# Nanobody substitutions against a group II intron maturase domain

A tryptophan on one of the target's helices is the landmark of this site, with nonpolar side chains and several lysines nearby. The target is a group II intron maturase-specific domain-containing protein from Pseudomonadota, possibly just one domain of it, and the binder is a nanobody. Every structure and every effect on binding here comes from computation, not experiment.

Target sequence: MRLKLKNVNEWARLVRNKYSLSYIWELFCAKLEGHIRYFGVSFNIERVKVFVNKAVLTLFKWLNRRSQRKSFNWEQFSLFIGKNPLPKIKVHHPLF

Starting nanobody: QVQLQESGGGLVQPGGSLRLSCAASGSTISDYFVGWYRQAPGKQREPVAISSYDDYTYYAEPVKGRFTISRDNAQNKVYLQMNSLKPEDTAVYYCWLFDAAYSSQSWGQGTQVTVSS

Modelled complex:
């Protein structure tokens, strides 16, 4: 299934209160890895970068709004990302 | 690579207002976190206001109700309207952009804001 920002938004809204930050991040990175592998050819690399940035912003929005768990601000989130890096964006050539 | 250039700083009396502007080039701001940090002498750089494409805004507690961040995506600019300024707002203000894809930050050179009688 092709990952879209609408699906990321709906997923993040639903899971923000169900799981720990660490587990949500693990699932999120797996979703991004699949997207990067599917679209990660040289002519798409800039579109993939834009998608990843928008997806991260979307997830942070919902983590900042956790009603049943401690939400956190941008400073806390940026420290977390530094310790738990996203999958690398690299060119994949499934046609070769 | 994003380049950021601030303007609009200066000297102002307590209770006064300033509007900071940041021009971005090299990439569009519409897809990223953008905003403003500040650094007072002898202190660490701290976030002031952050905006995203999805109308998310963050304001540090000391500035809530007094500062407003806004974007002009067509001109690729970010603004900070600062009202009811206090001496404790004195700092160098930096425009900032976060590229989550590479966990990297871009900074402007800073603009000085001084609030004093």
């Amino acid at each position: 299934m092709r990952l879209k920002l609408k699906n990321v938004n709906e997923w993040a809204r639903l899971v923000r209160n169900k799981y720990s930050l660490s587990y949500i991040w693990e699932l999120f990175c797996a979703k991004l890895e699949g997207h990067i592998r599917y679209f990660g050819v040289s002519f798409n690399i800039e579109r993939v970068k834009v998608f990843v940035n928008k997806a991260v912003l979307t997830l942070f929005k919902w983590l900042n709004r956790r009603s049943q768990r401690k939400s956190f601000n941008w400073e806390q989130f940026s420290l977390f990302i530094g310790k738990n890096p996203l999958p690398k964006i690299k060119v994949h050539h499934p046609l070769f | 690579q994003v380049q950021l250039q601030e303007s609009g700083g200066g000297l102002v009396q307590p209770g006064g207002s300033l509007r900071l502007s940041c021009a971005a080039s090299g990439s569009t701001i519409s897809d990223y976190f953008v905003g403003w940090y500040r650094q007072a002498p002898g202190k660490q750089r701290e976030p002031v206001a952050i905006s995203s494409y999805d109308d998310y805004t963050y304001y540090a507690e000391p500035v809530k109700g007094r500062f407003t961040i806004s974007r002009d995506n067509a001109q690729n600019k970010v603004y900070l309207q600062m009202n009811s300024l206090k001496p404790e707002d004195t700092a160098v203000y930096y425009c900032w952009l976060f590229d989550a894809a590479y966990s990297s930050q871009s900074w402007g050179q800073g603009t000085q804001v001084t609030v004093s009688s």

Numbering runs sequentially along each chain rather than following an antibody scheme. Substitutions are always in the binder. Each design is built from, and compared with, the incumbent: the best design so far.

At the outset, binder Phe33, Ile50, Trp96 and Phe98 gather around the landmark, target Trp74. The binder's CDR3 loop also reaches target Lys49 and Asn53.

## Design 1

Problem: Is predicted binding lower or higher after Y32F/S52R/Y53F, in CDR1 and CDR2?

Solution: Lower. In the incumbent, binder Tyr32 grazes target Asn53, Ser52 rests on target Leu57, and Tyr53 lies against target Lys54. The variant cannot be placed confidently. A long, charged arginine may fit poorly beside leucine, but no single substitution can be blamed.

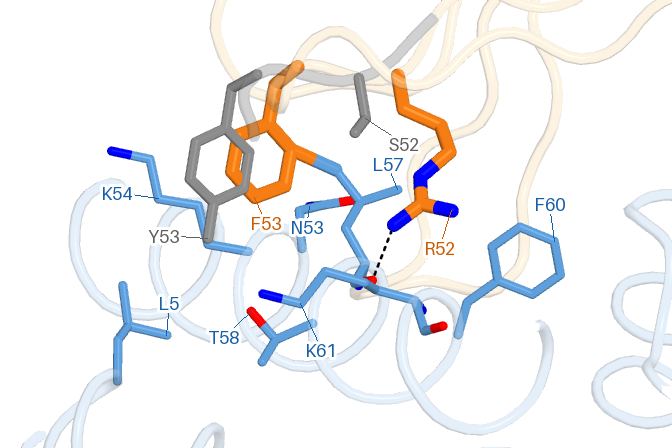
Y53F and S52R near target Lys54 and Leu57, with old side chains gray, new ones orange and target residues blue. Only one of the repeated predictions is pictured each time, with dashes for its possible hydrogen bonds; the text counts only contacts that most of the models share.

## Design 2

Problem: Does Y32D/S103T, in CDR1 and CDR3, leave modelled binding better or worse than the incumbent's?

Solution: Worse. Binder Tyr32 and Ser103 only brush target Asn53 and Ile81, respectively. The variant has no reliable pose, so contacts cannot show whether the added charge or the branched threonine is responsible.

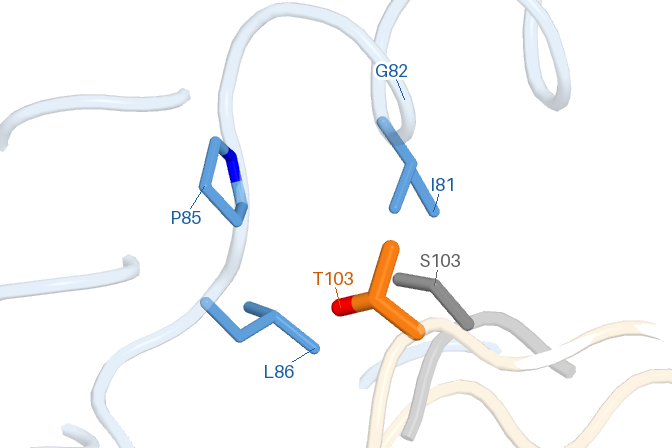
S103T near target Ile81, Pro85 and Leu86.

## Design 3

Problem: Would Y32N be a step backward in predicted binding?

Solution: No, more like standing still. Binder Asn32 trades tyrosine's faint contact with target Asn53 for a hydrogen bond to target Lys49, and binder Asp99 gains a salt bridge to that lysine. Exposed polar groups already bond with water, which may explain why the new pairings bring no clear gain.

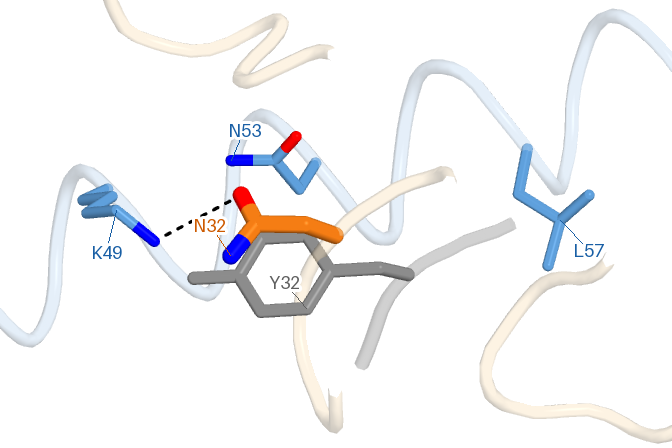
Y32N near target Lys49 and Asn53.

## Design 4

Problem: Does Y32L help, hurt or make no difference to computed binding?

Solution: It helps. Binder Leu32 only skims target Lys49 and Asn53, while binder Asp99 gains its salt bridge to Lys49. That bridge also appears with Y32N, so it cannot by itself explain the gain. Leucine may shape CDR1 more favorably, though the contacts do not establish this. Y32L enters the incumbent.

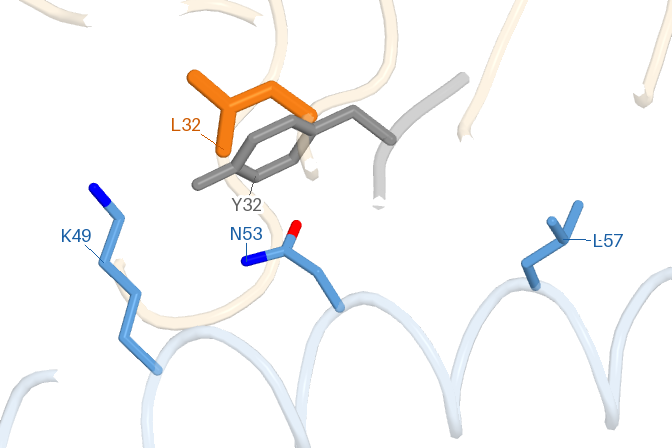
Y32L near target Lys49 and Asn53.

## Design 5

Problem: Is it true that S103R would leave predicted binding unaffected?

Solution: No, it would drop. Binder Ser103 lightly touches target Pro85 and Leu86. Arginine packs against both and against target Lys88, and hydrogen-bonds to the Leu86 backbone, but it brings positive charge close to Lys88. Elsewhere, binder Tyr58 gains a hydrogen bond to target Glu75, while binder Asp99 loses its salt bridge. The repulsion and lost bridge plausibly outweigh the additions.

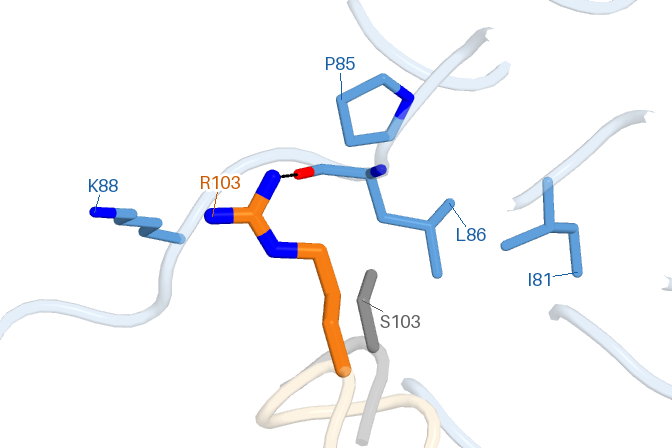
S103R beside target Pro85, Leu86 and Lys88.

## Design 6

Problem: Is modelled binding lower or higher after Y56W/Y58N/S103N, in CDR2 and CDR3?

Solution: Higher. Binder Trp56 covers target Leu57, Phe60 and Lys61, as tyrosine does, but with a broader ring that may suit this largely nonpolar patch. Binder Asn58 gives up tyrosine's packing on target Trp74, which binder Phe98 now packs against. Binder Asn103 just reaches target Ile81 and Pro85. The credit cannot be divided, and all three substitutions carry forward.

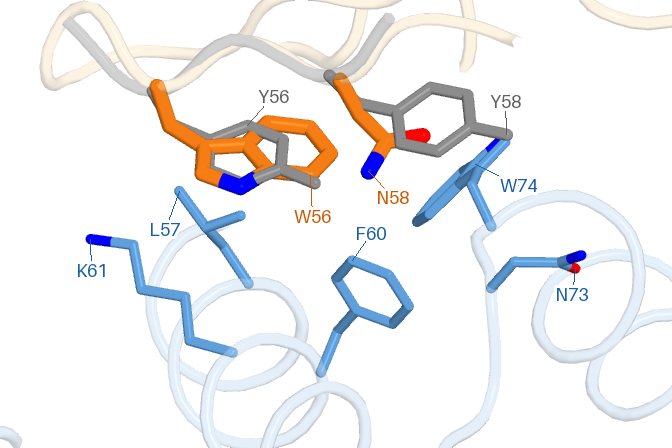
Y56W and Y58N near target Leu57, Phe60, Lys61 and Trp74.

## Design 7

Problem: Does Y53E/Y102I, in CDR2 and CDR3, leave predicted binding better or worse?

Solution: Far worse. Binder Glu53 exchanges tyrosine's packing on target Lys54 and Leu57 for a salt bridge to Lys54. Binder Tyr102 lies against target Lys49 and Ile89, whereas isoleucine scarcely reaches Lys49. The bridge from binder Asp99 to Lys49 also disappears. The new charge pair apparently cannot offset these losses.

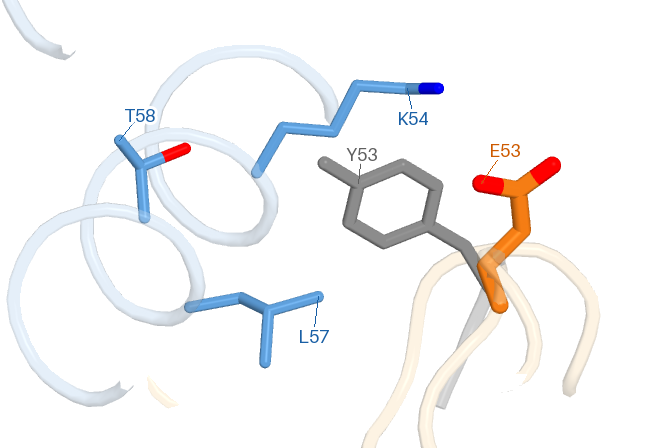
Y53E near target Lys54 and Leu57.

## Design 8

Problem: Would Y102Q be a step backward in computed binding?

Solution: Yes, it worsens. Binder Gln102 still packs on target Lys49 but misses target Ile89. Binder Asp99 loses its salt bridge, although binder Asn103 gains a hydrogen bond to the backbone of target Leu86. This lone substitution suggests that tyrosine's ring is useful for spanning the lysine's hydrocarbon stem and the isoleucine.

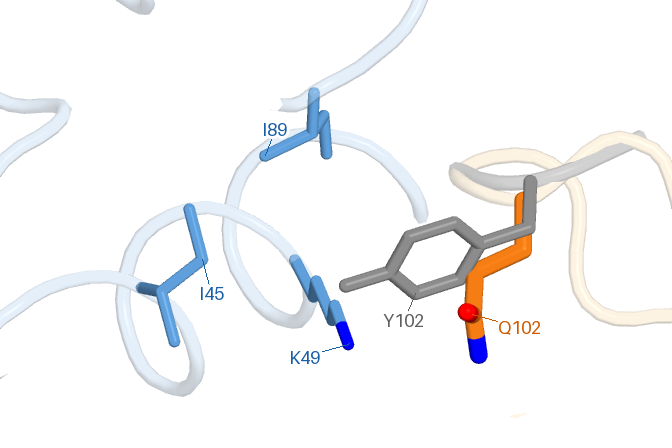
Y102Q near target Lys49 and Ile89.

## Design 9

Problem: Does S52D, in CDR2, help, hurt or make no difference to predicted binding?

Solution: It hurts greatly. Binder Ser52 sits against target Leu57, and with aspartate no dependable pose emerges. A likely reason is the cost of stripping water from a carboxylate beside a nonpolar side chain.

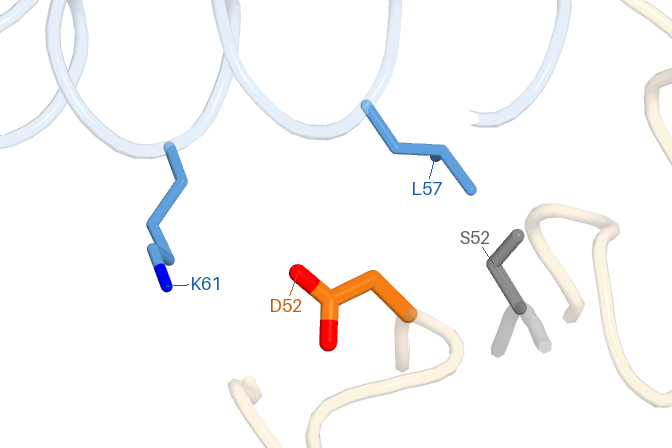
S52D near target Leu57 and Lys61.

## Design 10

Problem: Is it true that Y53L/A100V/Y102R would leave modelled binding unaffected?

Solution: No, it would fall. Binder Leu53 keeps target Lys54 but swaps Leu57 for Asn53. Binder Val100 retains alanine's backbone hydrogen bond to target Asn53, while its packing shifts from that residue toward target Ile81. Binder Arg102 loses target Ile89 and puts like charge beside target Lys49. Binder Asp99 also loses its bridge, and binder Phe33 leaves target Val56. Repulsion is a reasonable suspect, though it is not isolated.

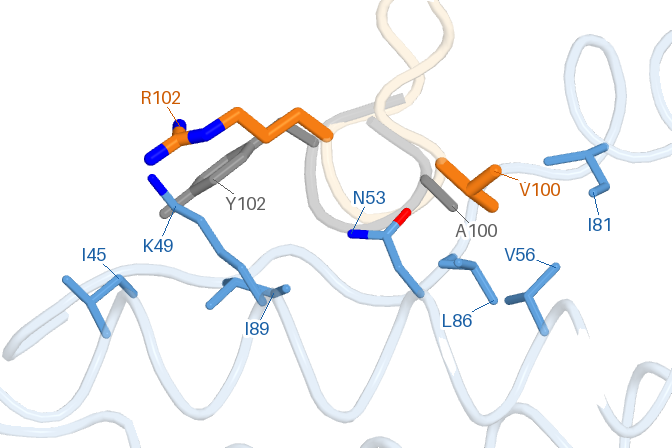
A100V and Y102R near target Lys49, Asn53, Val56 and Ile89.

## Design 11

Problem: Is predicted binding lower or higher after Y53A/N103D?

Solution: Higher. Binder Ala53 keeps contact with target Lys54 while releasing Leu57. Binder Asp103 settles against target Pro85, Leu86 and Lys88, where negative charge plausibly suits the lysine, although no salt bridge is seen.

Elsewhere, binder Tyr37 gains a hydrogen bond to target Ser78, Pro47 meets target Trp74, and Phe33 meets target Asn53. Binder Ser52 and Phe98 come away from target Leu57 and Trp74, respectively. Either substitution could drive this rearrangement, and both join the incumbent.

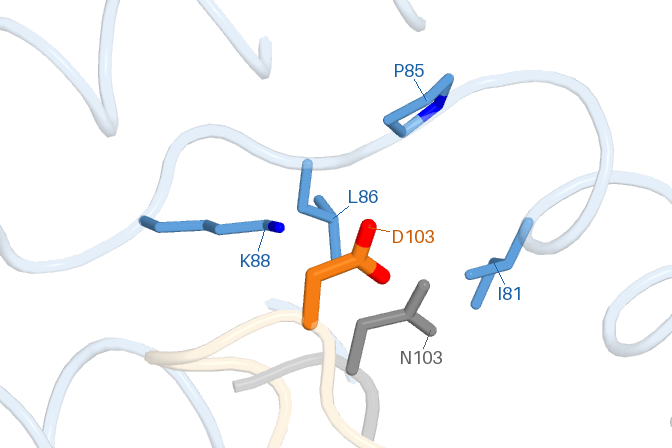
N103D beside target Pro85, Leu86 and Lys88.

## Design 12

Problem: Does F98W/D103L, both in CDR3, leave computed binding better or worse?

Solution: Much worse. Binder Phe98 packs on target Ile81 and Leu86, while tryptophan keeps Ile81 but turns to target Val56 and Trp74. Binder Leu103 keeps target Pro85 and Leu86 but loses Lys88. Hydrogen bonds vanish between binder Tyr37 and target Ser78, and between the backbones of binder Ala101 and target Ile89. The added bulk or lost charge may unseat the loop.

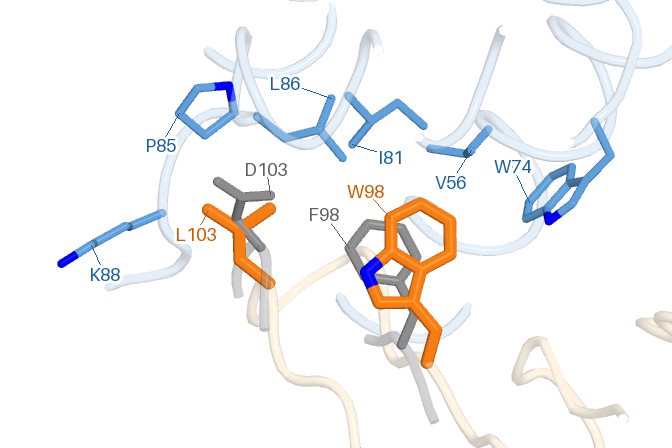
F98W and D103L near target Trp74, Ile81, Leu86 and Lys88.

## Design 13

Problem: Would F33E/A100D/D103E be a step backward in predicted binding?

Solution: Yes, a long one, and the pose becomes uncertain. In the incumbent, binder Phe33 packs on target Asn53, Val56, Leu57 and Trp74, and Ala100 fits against target Asn53 and Val56. Acids probably suit these largely nonpolar surroundings poorly. The effect of lengthening binder Asp103 cannot be separated.

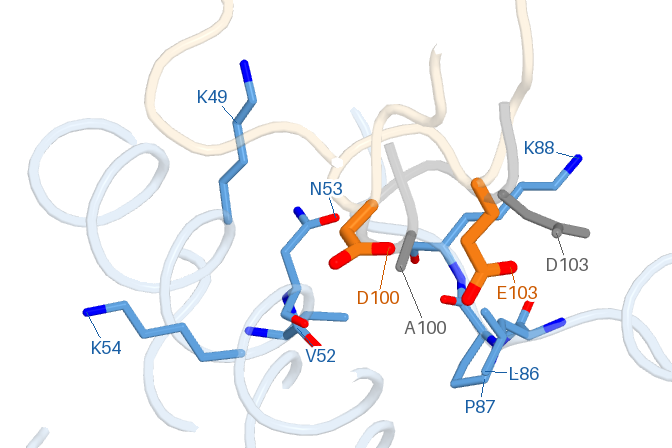
D103E and A100D near target Asn53 and Lys88, with the variant laid onto the incumbent's pose.

## Design 14

Problem: Does D31G/N58Y/D103N help, hurt or make no difference to modelled binding?

Solution: It hurts. Binder Gly31 gives up aspartate's packing on target Val50, and binder Asn103 keeps target Pro85 but loses Leu86 and Lys88. Binder Tyr58 packs on target Trp74 and hydrogen-bonds to target Glu75, improving on asparagine's light touch. That gain seems insufficient, since binder Tyr37 and Ala101 again lose their hydrogen bonds and Phe98 leaves target Ile81.

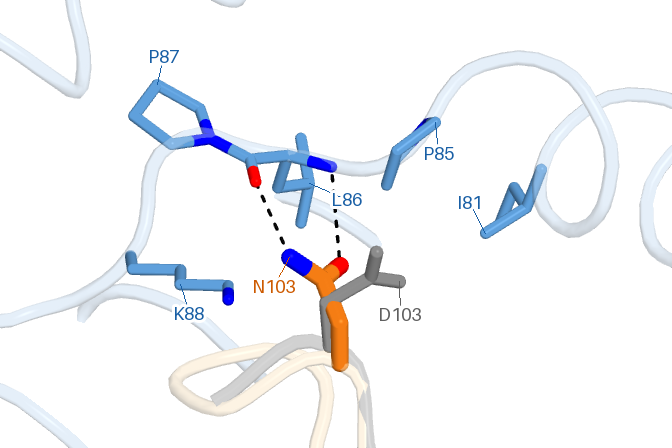
D103N near target Pro85, Leu86 and Lys88.

## Design 15

Problem: Is it true that D99S, in CDR3, would leave predicted binding unaffected?

Solution: No, it would drop sharply. Binder Asp99 forms a salt bridge with target Lys49 and a hydrogen bond with target Asn53. Serine is shorter and uncharged, and the variant finds no trustworthy pose. As the only substitution, it suggests that this carboxylate anchors the loop.

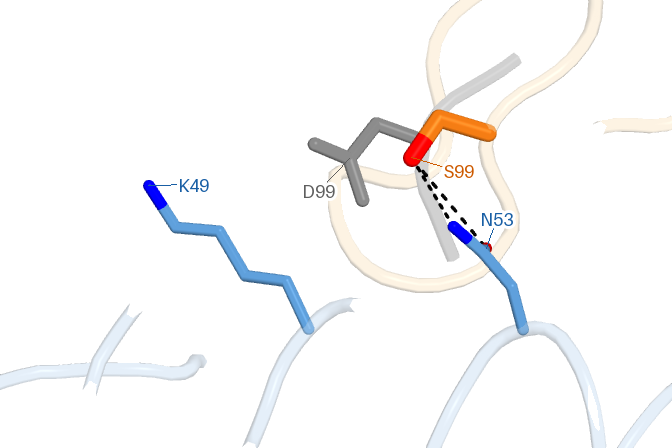
D99S near target Lys49 and Asn53.

## Design 16

Problem: Is computed binding lower or higher after A101L/Y102K/D103N?

Solution: Far lower. Binder Leu101 adds target Val48 to alanine's contacts with target Lys49, Val52 and Ile89, but loses the backbone hydrogen bond to Ile89. Binder Lys102 makes no lasting contact, and Asn103 slips off target Leu86 and Lys88. Binder Pro47 and Trp56 also leave target Trp74, and Ala53 leaves target Lys54. The damage appears to spread beyond CDR3.

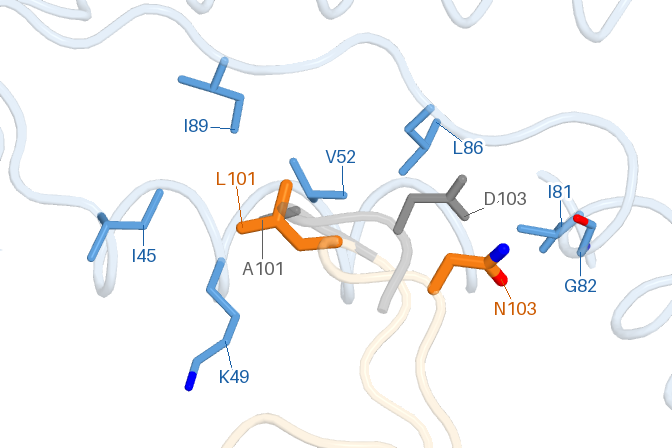
A101L and D103N near target Val52, Ile81 and Ile89.

## Design 17

Problem: Does F33L/A101F leave predicted binding better or worse?

Solution: Far worse. Binder Leu33 keeps only target Trp74 from phenylalanine's broad footprint. Binder Phe101 reaches target Ile45 and Val48 but, like leucine, lacks the backbone bond to target Ile89. New contacts, including a salt bridge from binder Asp31 to target Lys54, come with losses at binder Tyr37, Pro47 and Ala53. Bulk at position 101 may push the backbones apart, though F33L could account for the drop too.

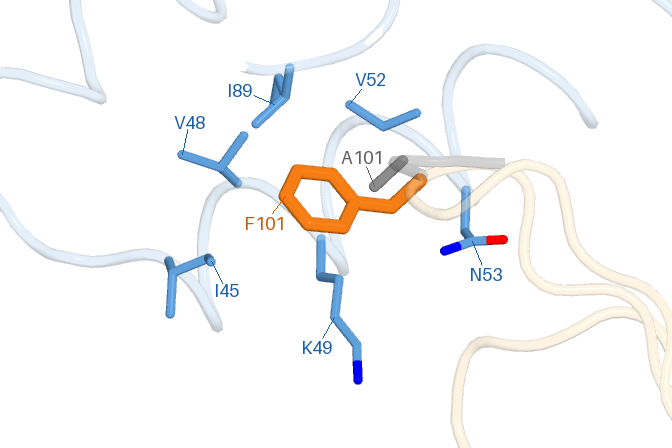
A101F among target Ile45, Val48, Val52 and Ile89.

## What this target wants from a binder

The best design overall is Design 11, which differs from the start by Y32L/Y53A/Y56W/Y58N/S103D. Its predicted binding is far better than the starting nanobody's, with moderate confidence in the modelled interface.

Final sequence: QVQLQESGGGLVQPGGSLRLSCAASGSTISDLFVGWYRQAPGKQREPVAISSADDWTNYAEPVKGRFTISRDNAQNKVYLQMNSLKPEDTAVYYCWLFDAAYDSQSWGQGTQVTVSS

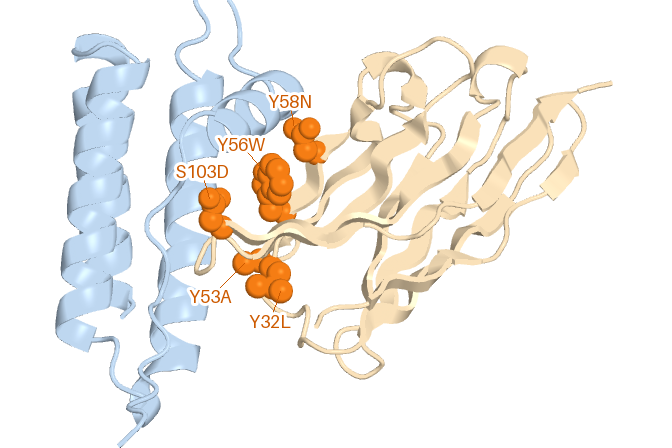
The final complex, with the target pale blue, the binder pale orange and side chains that differ from the start as orange spheres.

The predictions favor aromatic cover for the nonpolar face around target Leu57, Phe60 and Trp74. Binder Phe33, Trp56 and Trp96 supply it, joined by framework Pro47 and Tyr37, while binder Phe98 covers target Ile81 and Leu86.

In CDR3, single substitutions support an acid at binder position 99, facing target Lys49 and Asn53, and tyrosine at 102, spanning target Lys49 and Ile89. Combined substitutions suggest, less firmly, alanines at binder 100 and 101, where the backbone bonds to the target, and aspartate at 103, near target Lys88. Leucine is favored at binder 32, while Ala53 and Asn58 are supported only in combination.

The predictions argue against charge at binder position 52, positive residues at 102 or 103, and probably acids at 33 or 100 and bulk at 101. An added contact is a poor guide when it costs the packing and backbone bonds already in place.